The target is an HNH nuclease domain-containing protein from Bacillaceae.

Target sequence: MENQTKKCTKCNEVKPLDAFNKHSKNKDGYRSYCRECQNNYDHQYRKDNADRLAEYNATPKRRADQALHRAQSKRRQVESKLGITIADDLQSYHIAMIQSSDDECIYCRKELDPSTVTIDHVITFAQGGTNEYKNLLPCCGGCNASKGNRPIMEFLADKCDEYSTKQVIFRLAQRRGIEYDEMYELLNTPELTDE

Starting minibinder: MDIEERFRKKSNKLAERFAEFLREDGFEIDEELVKEMADLIFEKQISLLDKYKDLKLSPEERYEEVQPVTVPEALEKVLEKIKEKAKEEEKKK

Structure prediction before any mutation:
């Protein structure tokens, strides 16, 4: 009578079946890796992903405070470089609302989670935008980077569909307490610096 | 499911998320305050839905677009109530 054994596909050692965790989806009911190899993989995964896992596990308050700090640092950097004062009303709860209320990038509608959402200054500081709640929208890192310092209507025309374009204009208008068409006109008005 | 029922559920969920935020920040938030915050969010959002119906967006899309205004307003009102309660408790001592 042969011993009940299985070859681990990771280390290639033949081991007793009781060295493998059960796995109902495999033909023999056991995992392909022995328990030792599986434990080493799990340990290495946690080590390789430690920064990502820590950020994902951060509390809503901590995430909001960190994002606020980044926004304030960006504001101060631009103020110093350009010699200007940028209007600022941000508080931690403004950021927490954006991070917690939206499941999708406003531009590409990619699904977001608390660890991946970024906060976009829709009208950039370079173009006269502010560090105020009314100028912030949630987006993915890819769209934030792709937009950079581009005028919002140019970016929308280049990268966004009609639905996302309407969403951006609608949110900005609502936050300013003005009509959609009025906001549309404001966003299409050349900046004084573009003369 | 009825549009109001869906929006009530979303408003309740948002209120729970912000209650967690406030509790981690050290505030005492009981279930009555959570319900009040949810009611403020829901009432404000419903009042704004008709304003934007001409944008050819679904009610859900409009709901999501107004919440960035309604949630901060509701949160500020709840924070004011918490401050008022704290002042009253201190005077009683």
């Amino acid at each position: 009578m042969e011993n009940q054994t299985k070859k681990c596909t990771k280390c290639n050692e033949v081991k007793p079946l009781d060295a493998f965790n059960k796995h109902s989806k495999n033909k023999d009911g056991y995992r392909s890796y022995c328990r030792e190899c599986q434990n080493n993989y799990d340990h290495q995964y946690r080590k390789d992903n430690a920064d990502r896992l820590a950020e994902y596990n951060a509390t809503p308050k901590r995430r909001a405070d960190q994002a606020l700090h980044r926004a304030q640092s960006k504001r101060r950097q631009v103020e110093s470089k350009l010699g200007i004062t940028i209007a600022d009303d941000l508080q931690s709860y403004h950021i927490a609302m954006i991070q917690s209320s939206d499941d999708e990038c406003i531009y590409c509608r990619k699904e977001l989670d608390p660890s991946t959402v970024t906060i976009d200054h829709v009208i950039t500081f370079a173009q006269g935008g502010t560090n105020e709640y009314k100028n912030l929208l949630p987006c993915c890192g890819g769209c934030n980077a792709s937009k950079g310092n581009r005028p919002i209507m140019e970016f929308l025309a280049d990268k966004c569909d009609e639905y996302s374009t309407k969403q951006v204009i609608f949110r900005l208008a609502q936050r300013r307490g003005i009509e959609y068409d009025e906001m549309y006109e404001l966003l299409n008005t050349p900046e004084l610096t573009d003369e | 499911m009825d549009i109001e029922e869906r929006f009530r559920k979303k408003s309740n969920k948002l209120a729970e998320r912000f209650a967690e935020f406030l509790r981690e920040d050290g505030f005492e938030i009981d279930e009555e305050l959570v319900k009040e915050m949810a009611d403020l969010i829901f009432e404000k959002q419903i009042s704004l839905l008709d304003k934007y119906k001409d944008l050819k967006l679904s009610p859900e899309e409009r709901y999501e677009e107004v919440q960035p205004v309604t949630v901060p307003e509701a949160l500020e009102k709840v924070l004011e109530k918490i401050k008022e309660k704290a002042k009253e408790e201190e005077k009683k001592k």

All structures and effects described here are computed predictions, and real binding may differ.

Changing the binder's Glu64 to Lys, Glu65 to Phe and Leu79 to Tyr appears highly beneficial to predicted binding. Position 65, on helix 3, gives up a salt bridge to the target's Arg171 and lays a ring against Tyr163, Lys166, Gln167 and Phe170, a partly aromatic patch that probably suits it. As the pose shifts, two idle positions engage: Lys64 pairs with target Glu104, and Tyr79 meets target Tyr93. This variant becomes the template for further changes.

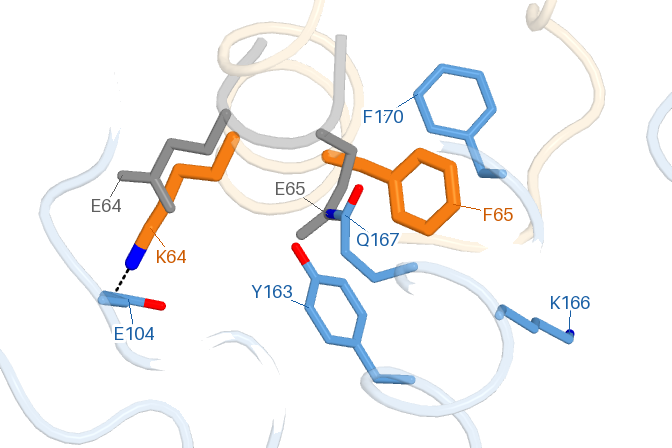
Glu65 to Phe and Glu64 to Lys, with old side chains in gray overlaid on the new pose, new ones in orange, and target residues including Glu104 and Phe170 in blue. Dashes in these pictures mark polar contacts in a single prediction; the text goes by what most predictions agree on, which may be fewer bonds.

The binder bearing Phe65 to Ile and Pro72 to Ser is predicted to stick far worse than the template. Ile65 reaches only Phe170 of the target patch that the ring covered. Ser72 adds a hydrogen bond to target Tyr133, apparently too little to compensate.

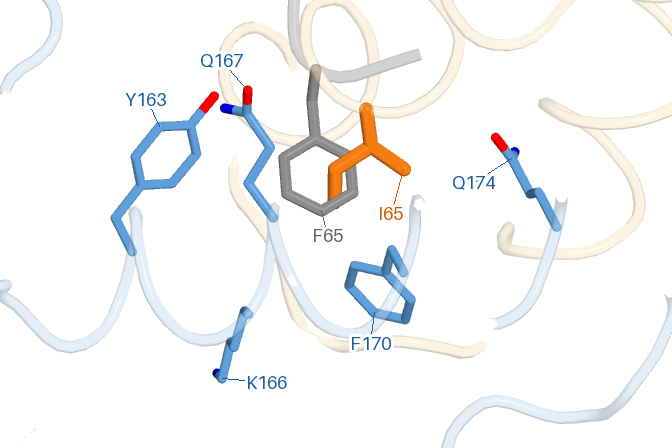
Phe65 to Ile, beside target Tyr163, Gln167 and Phe170.

Next come Phe21 to Trp, Glu24 to Trp, Lys64 to Val and Phe65 to Asn. Predicted verdict: a large loss. Both tryptophans still lie around target Pro60, but Val64 drops the salt bridge to target Glu104, and Asn65 offers only a hydrogen bond to target Gln167. The missing ring is a likely culprit, though no change is isolated.

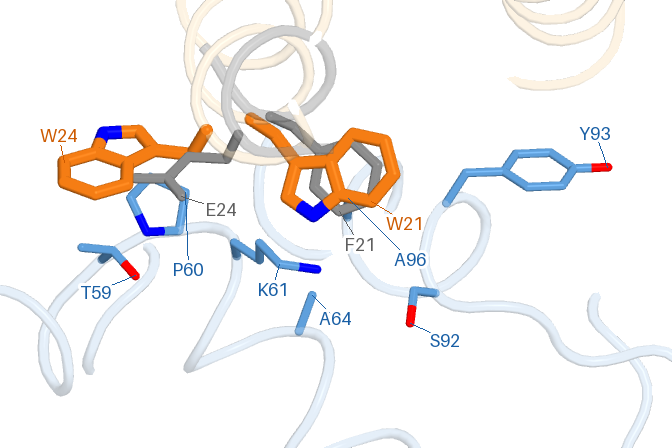
Phe21 to Trp and Glu24 to Trp, near target Thr59, Pro60 and Tyr93.

The variant with Phe18 to Leu, Glu20 to Met, Leu57 to Phe and Val71 to Leu is expected to lose affinity. Phe18 and Val71 both rest on target Met97, whereas the new leucines only graze the target in a shifted pose. Met20 stays on target Pro60, and Phe57 finds no lasting partner.

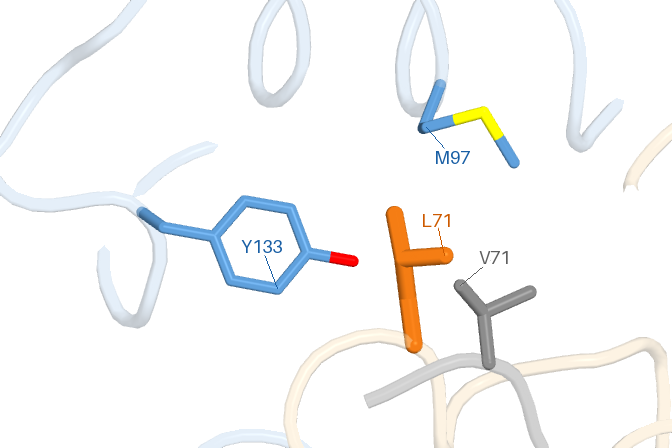
Val71 to Leu, overlaid in the new pose, with target Met97 and Tyr133.

Leu14 to Ile, Arg17 to Lys and Thr70 to Ala: a much better predicted binder, and the new template. On helix 1, Ile14 touches both Ser100 and Ser101 of the target, where leucine reached only the latter. Lys17 stays on target Ser100, position 70 still makes no steady contact, and binder Lys64 gains a backbone hydrogen bond with target Gln167. These small differences do not fully explain so large a gain.

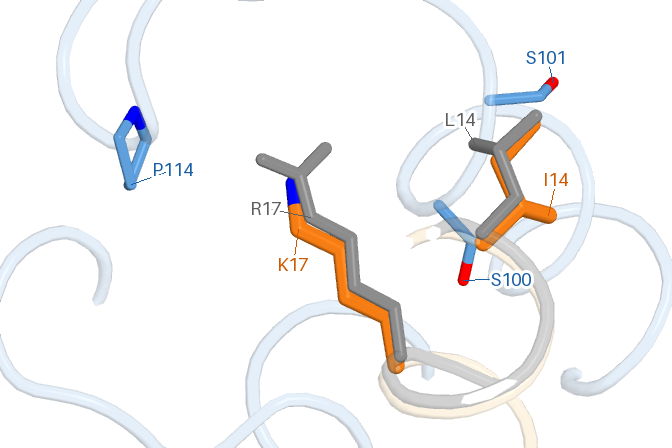
Arg17 to Lys and Leu14 to Ile, beside target Ser100 and Ser101.

Changing Tyr79 to Pro and Glu80 to Gln appears detrimental to modelled binding. Both positions lose touch with target Tyr93, though Glu80 only brushed it. Besides removing the aromatic contact, proline may disturb the helix.

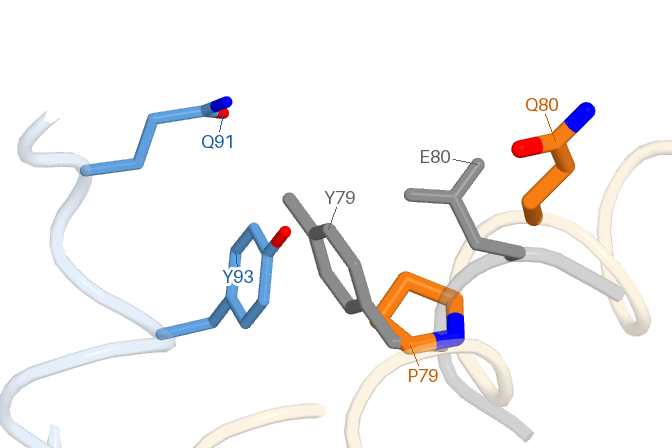
Tyr79 to Pro and Glu80 to Gln, with target Gln91 and Tyr93.

The binder bearing Ile14 to Asn and Leu75 to Ala is predicted to stick about as well as the template, which stays. Asn14 trades packing for a hydrogen bond to the backbone of target Ser100, perhaps an even exchange. The smaller Ala75 still reaches target Met97.

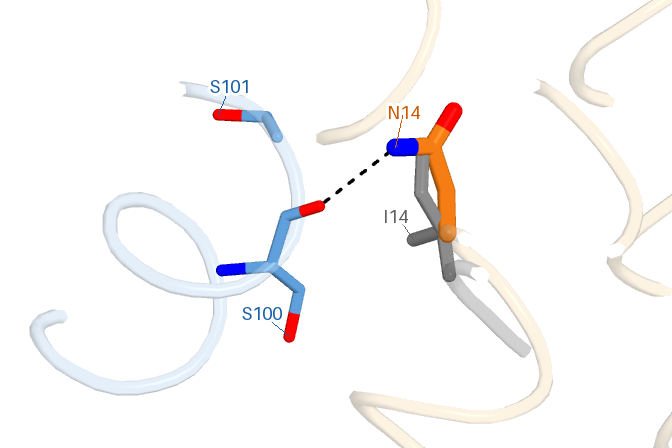
Ile14 to Asn, beside target Ser100 and Ser101.

Now take Ile14 to Leu, Lys64 to Ala, Phe65 to Asn and Tyr79 to Arg. Computed verdict: a large loss. Leu14 and Arg79 keep their predecessors' partners, so suspicion falls on the other two. Ala64 cannot form the salt bridge to target Glu104, and Asn65 touches only target Phe170.

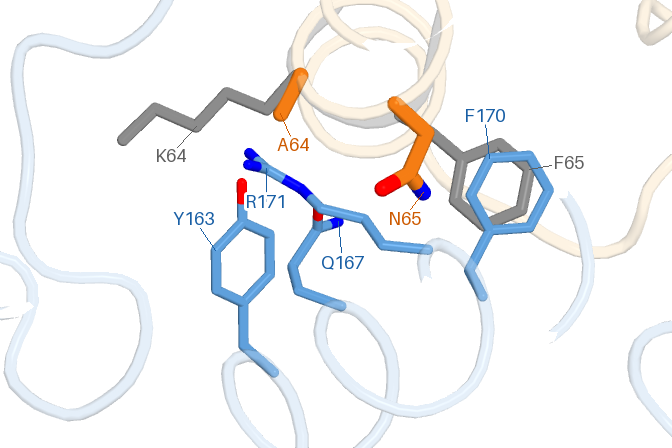
Phe65 to Asn and Lys64 to Ala, overlaid in the new pose, with target Phe170 and Arg171.

The variant with Pro72 to Gln and Glu76 to Gly is expected to gain affinity, and becomes the template. Gln72 keeps proline's contact with target Tyr133, and its longer, polar side chain adds a hydrogen bond to target Arg175. That may outweigh the hydrogen bond to target Tyr93 that leaves with Glu76.

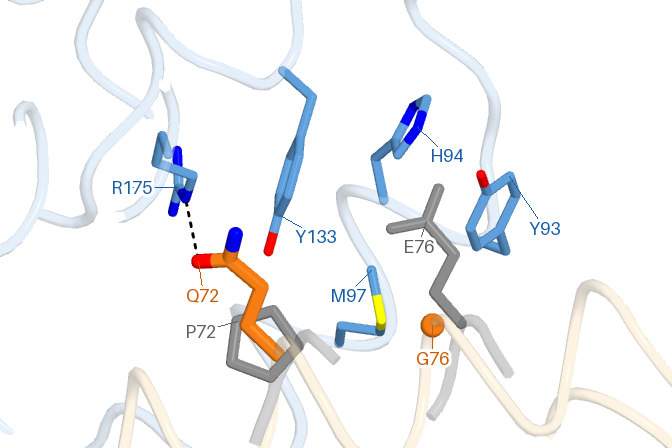
Pro72 to Gln and Glu76 to Gly, near target Tyr93, Tyr133 and Arg175.

Glu24 to Gln, Asp25 to Glu and Tyr52 to Asn: essentially no change in predicted binding, so none is kept. Hydrogen bonds to target Thr59 and Gln174 disappear, and Glu25 sits near the like-charged target Asp65. Still, positions 24 and 25 hold target Lys61 and Asn52 touches target Phe170, which may be enough.

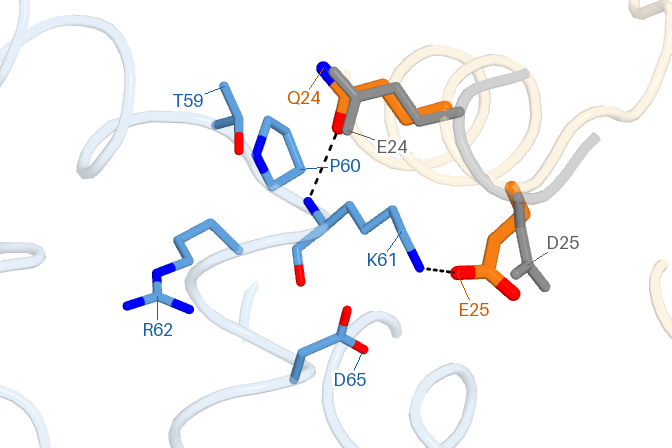
Glu24 to Gln and Asp25 to Glu, near target Thr59, Lys61 and Asp65.

Changing Glu20 to Gly, Tyr52 to Val and Pro68 to Lys appears highly detrimental to predicted binding. Gly20 hardly reaches target Pro60, and Val52 lets go of target Phe170 and Gln174. Lys68 finds a salt bridge with target Asp103 but leaves proline's seat against Asp102 and Arg171. The new charge pair seems a poor return for that much packing.

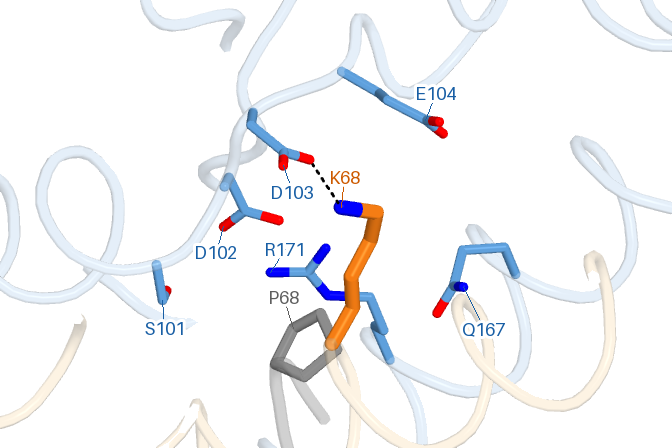
Pro68 to Lys, beside target Asp102, Asp103 and Arg171.

The binder bearing Ser11 to Phe, Phe21 to Tyr and Gly76 to His is predicted to stick about as well as the template, and is set aside. Tyr21 adds hydrogen bonds to target Ser92 and the Tyr93 backbone, His76 settles against target Tyr93 and Met97, and position 11 stays unengaged. The contacts do not explain why these additions bring no gain.

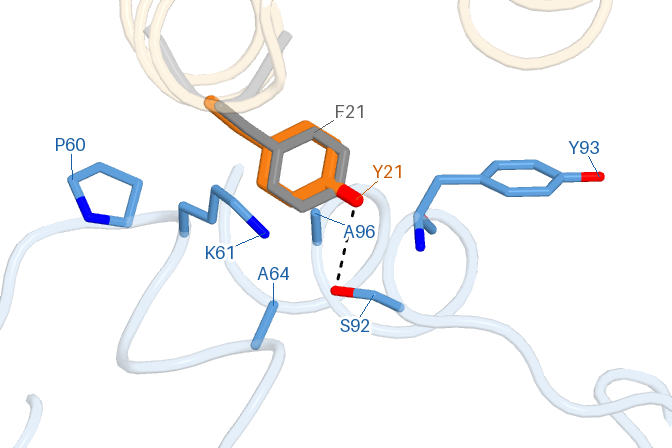
Phe21 to Tyr, among target Pro60, Ser92 and Tyr93.

The next variant combines Ile14 to Lys, Phe18 to Leu, Phe65 to Trp and Tyr79 to Asn. Predicted verdict: a loss. Trp65 covers the same patch as phenylalanine, Asn79 stays on target Tyr93, and Lys14 pairs with target Asp103. The trouble may lie along helix 1, where the pose shifts, Leu18 leaves target Ala96 and Met97, and binder Phe21 slides off target Pro60.

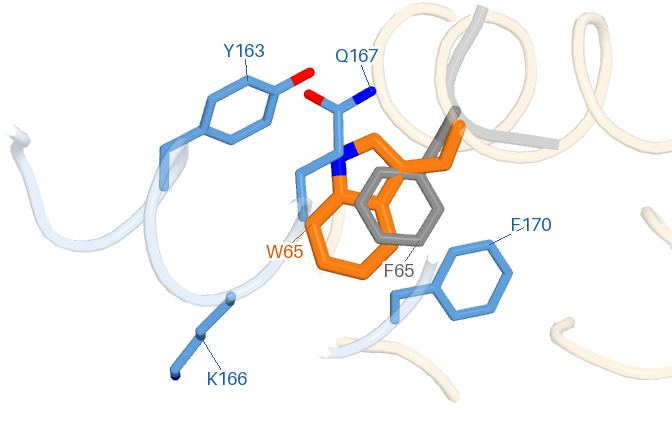
Phe65 to Trp, beside target Tyr163, Lys166, Gln167 and Phe170.

The variant with Phe21 to Tyr, Glu24 to Gln, Val66 to Phe and Val71 to Gly is expected to gain affinity, and takes over as the template. Phe66 reaches target Phe170, where valine had no steady contact, and Tyr21 adds a hydrogen bond to the backbone of target Tyr93. Gln24 keeps target Lys61 but releases Thr59, while Gly71 only skims target Ser101. Since Tyr21 and Gln24 each featured in a neutral variant, Phe66 is a plausible but unproven contributor.

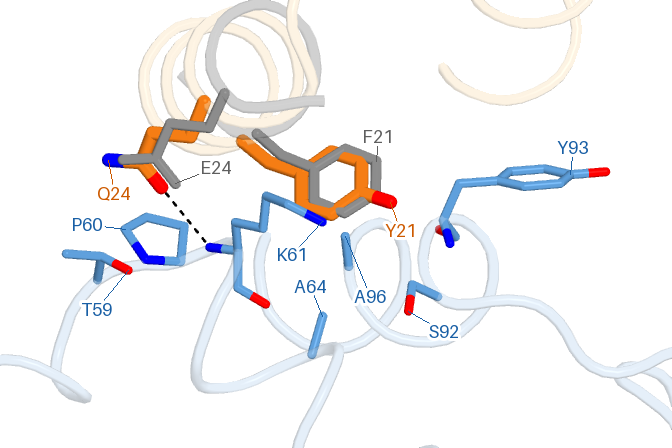
Phe21 to Tyr and Glu24 to Gln, near target Thr59, Lys61 and Tyr93.

Phe18 to Val, Phe65 to Gln and Tyr79 to Arg: a much worse predicted binder. The rings that rested on target Met97, Phe170 and Tyr93 all go at once. The binder can no longer be placed reliably, so its new contacts are unknown.

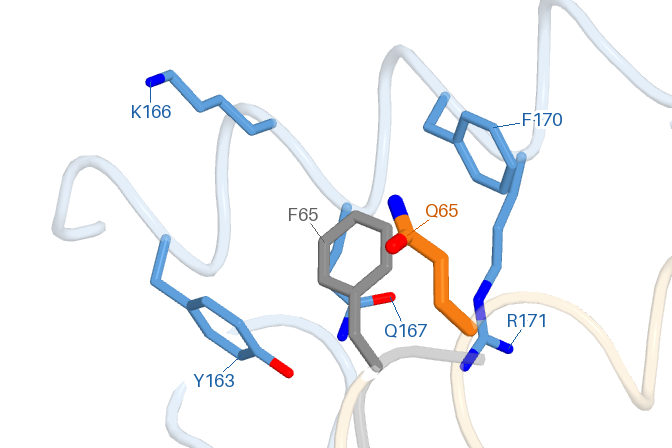
Phe65 to Gln, with target Tyr163, Gln167 and Phe170.

Changing Glu61 to Asp, Phe65 to His and Pro68 to Leu appears detrimental to computed binding. Asp61 preserves a salt bridge to target Arg109. The smaller, more polar His65 holds target Gln167 and Phe170 but loses Tyr163 and Lys166, and Leu68 loses target Arg171. Thinner packing probably explains the decline.

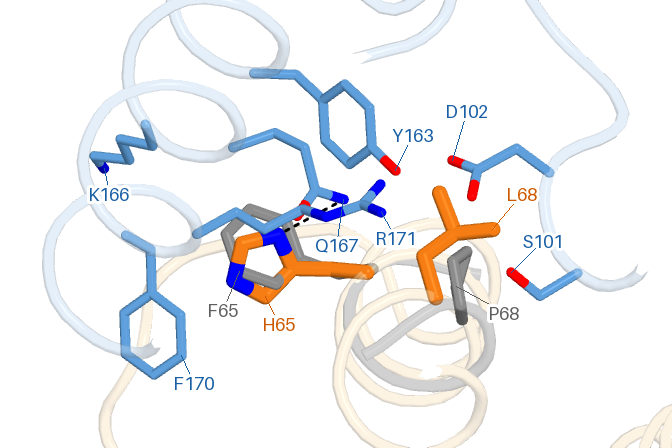
Phe65 to His and Pro68 to Leu, near target Asp102, Phe170 and Arg171.

The binder bearing Phe18 to Arg, Leu55 to Val and Gly76 to Ile is predicted to stick far worse than the template. Arg18 hydrogen bonds to target Ser100 but abandons Ala96 and Met97, a nonpolar surface unlikely to welcome a charge, and binder Ile14 also comes away. Val55 remains peripheral, and Ile76's new packing on target Met97 and Tyr133 does not rescue the variant.

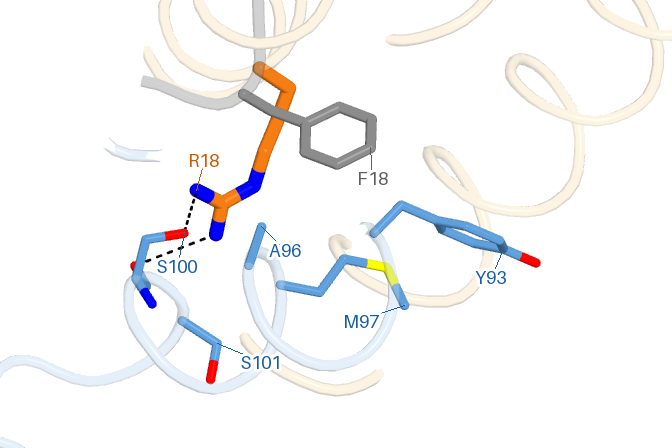
Phe18 to Arg, beside target Ala96, Met97 and Ser100.

The best design overall is therefore the template completed by Tyr21, Gln24, Phe66 and Gly71. It also carries Ile14, Lys17, Lys64, Phe65, Ala70, Gln72, Gly76 and Tyr79, and is predicted to bind far better than the start, with a confidently modelled interface.

Final sequence: MDIEERFRKKSNKIAEKFAEYLRQDGFEIDEELVKEMADLIFEKQISLLDKYKDLKLSPEERYKFFQPVAGQEALGKVYEKIKEKAKEEEKKK

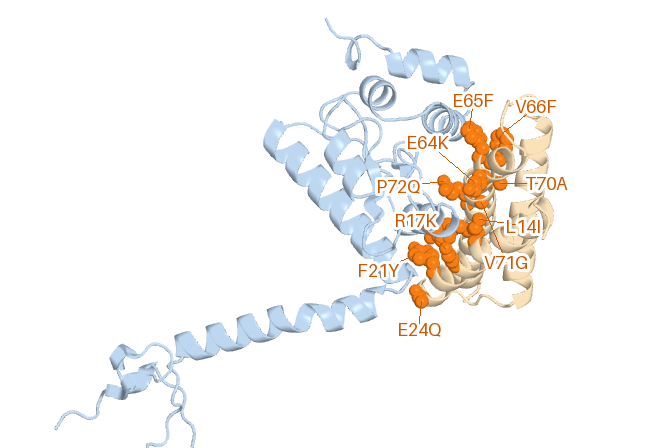
The final complex, with the target in pale blue, the binder in pale orange and side chains that differ from the start as orange spheres.

Against this target, the predictions favor aromatic anchors on two binder helices. On helix 1, Phe18 covers target Ala96 and Met97, while Phe or Tyr at 21 sits between target Pro60 and Tyr93. On helix 3, Phe65 spans the target patch from Tyr163 to Phe170, with binder Phe66 alongside, and Tyr79 rests on target Tyr93.

Around these rings, the favored designs put Ile14 against target Ser100 and Ser101 and keep the compact Pro68 against target Asp102 and Arg171. They also match polar partners: a lysine at 64 for target Glu104, an acid at 25 for target Lys61, and a glutamine at 72 for target Tyr133 and Arg175. Positions 14, 24 and 75 allow some variety.

Above all, the predictions argue against replacing binder Phe18, Phe65 or Tyr79. Every variant that does so fares worse, though always with other changes present, and at 65 the losses are larger when the replacement has no aromatic ring. An extra hydrogen bond or salt bridge does not appear to make up for losing one of these anchors.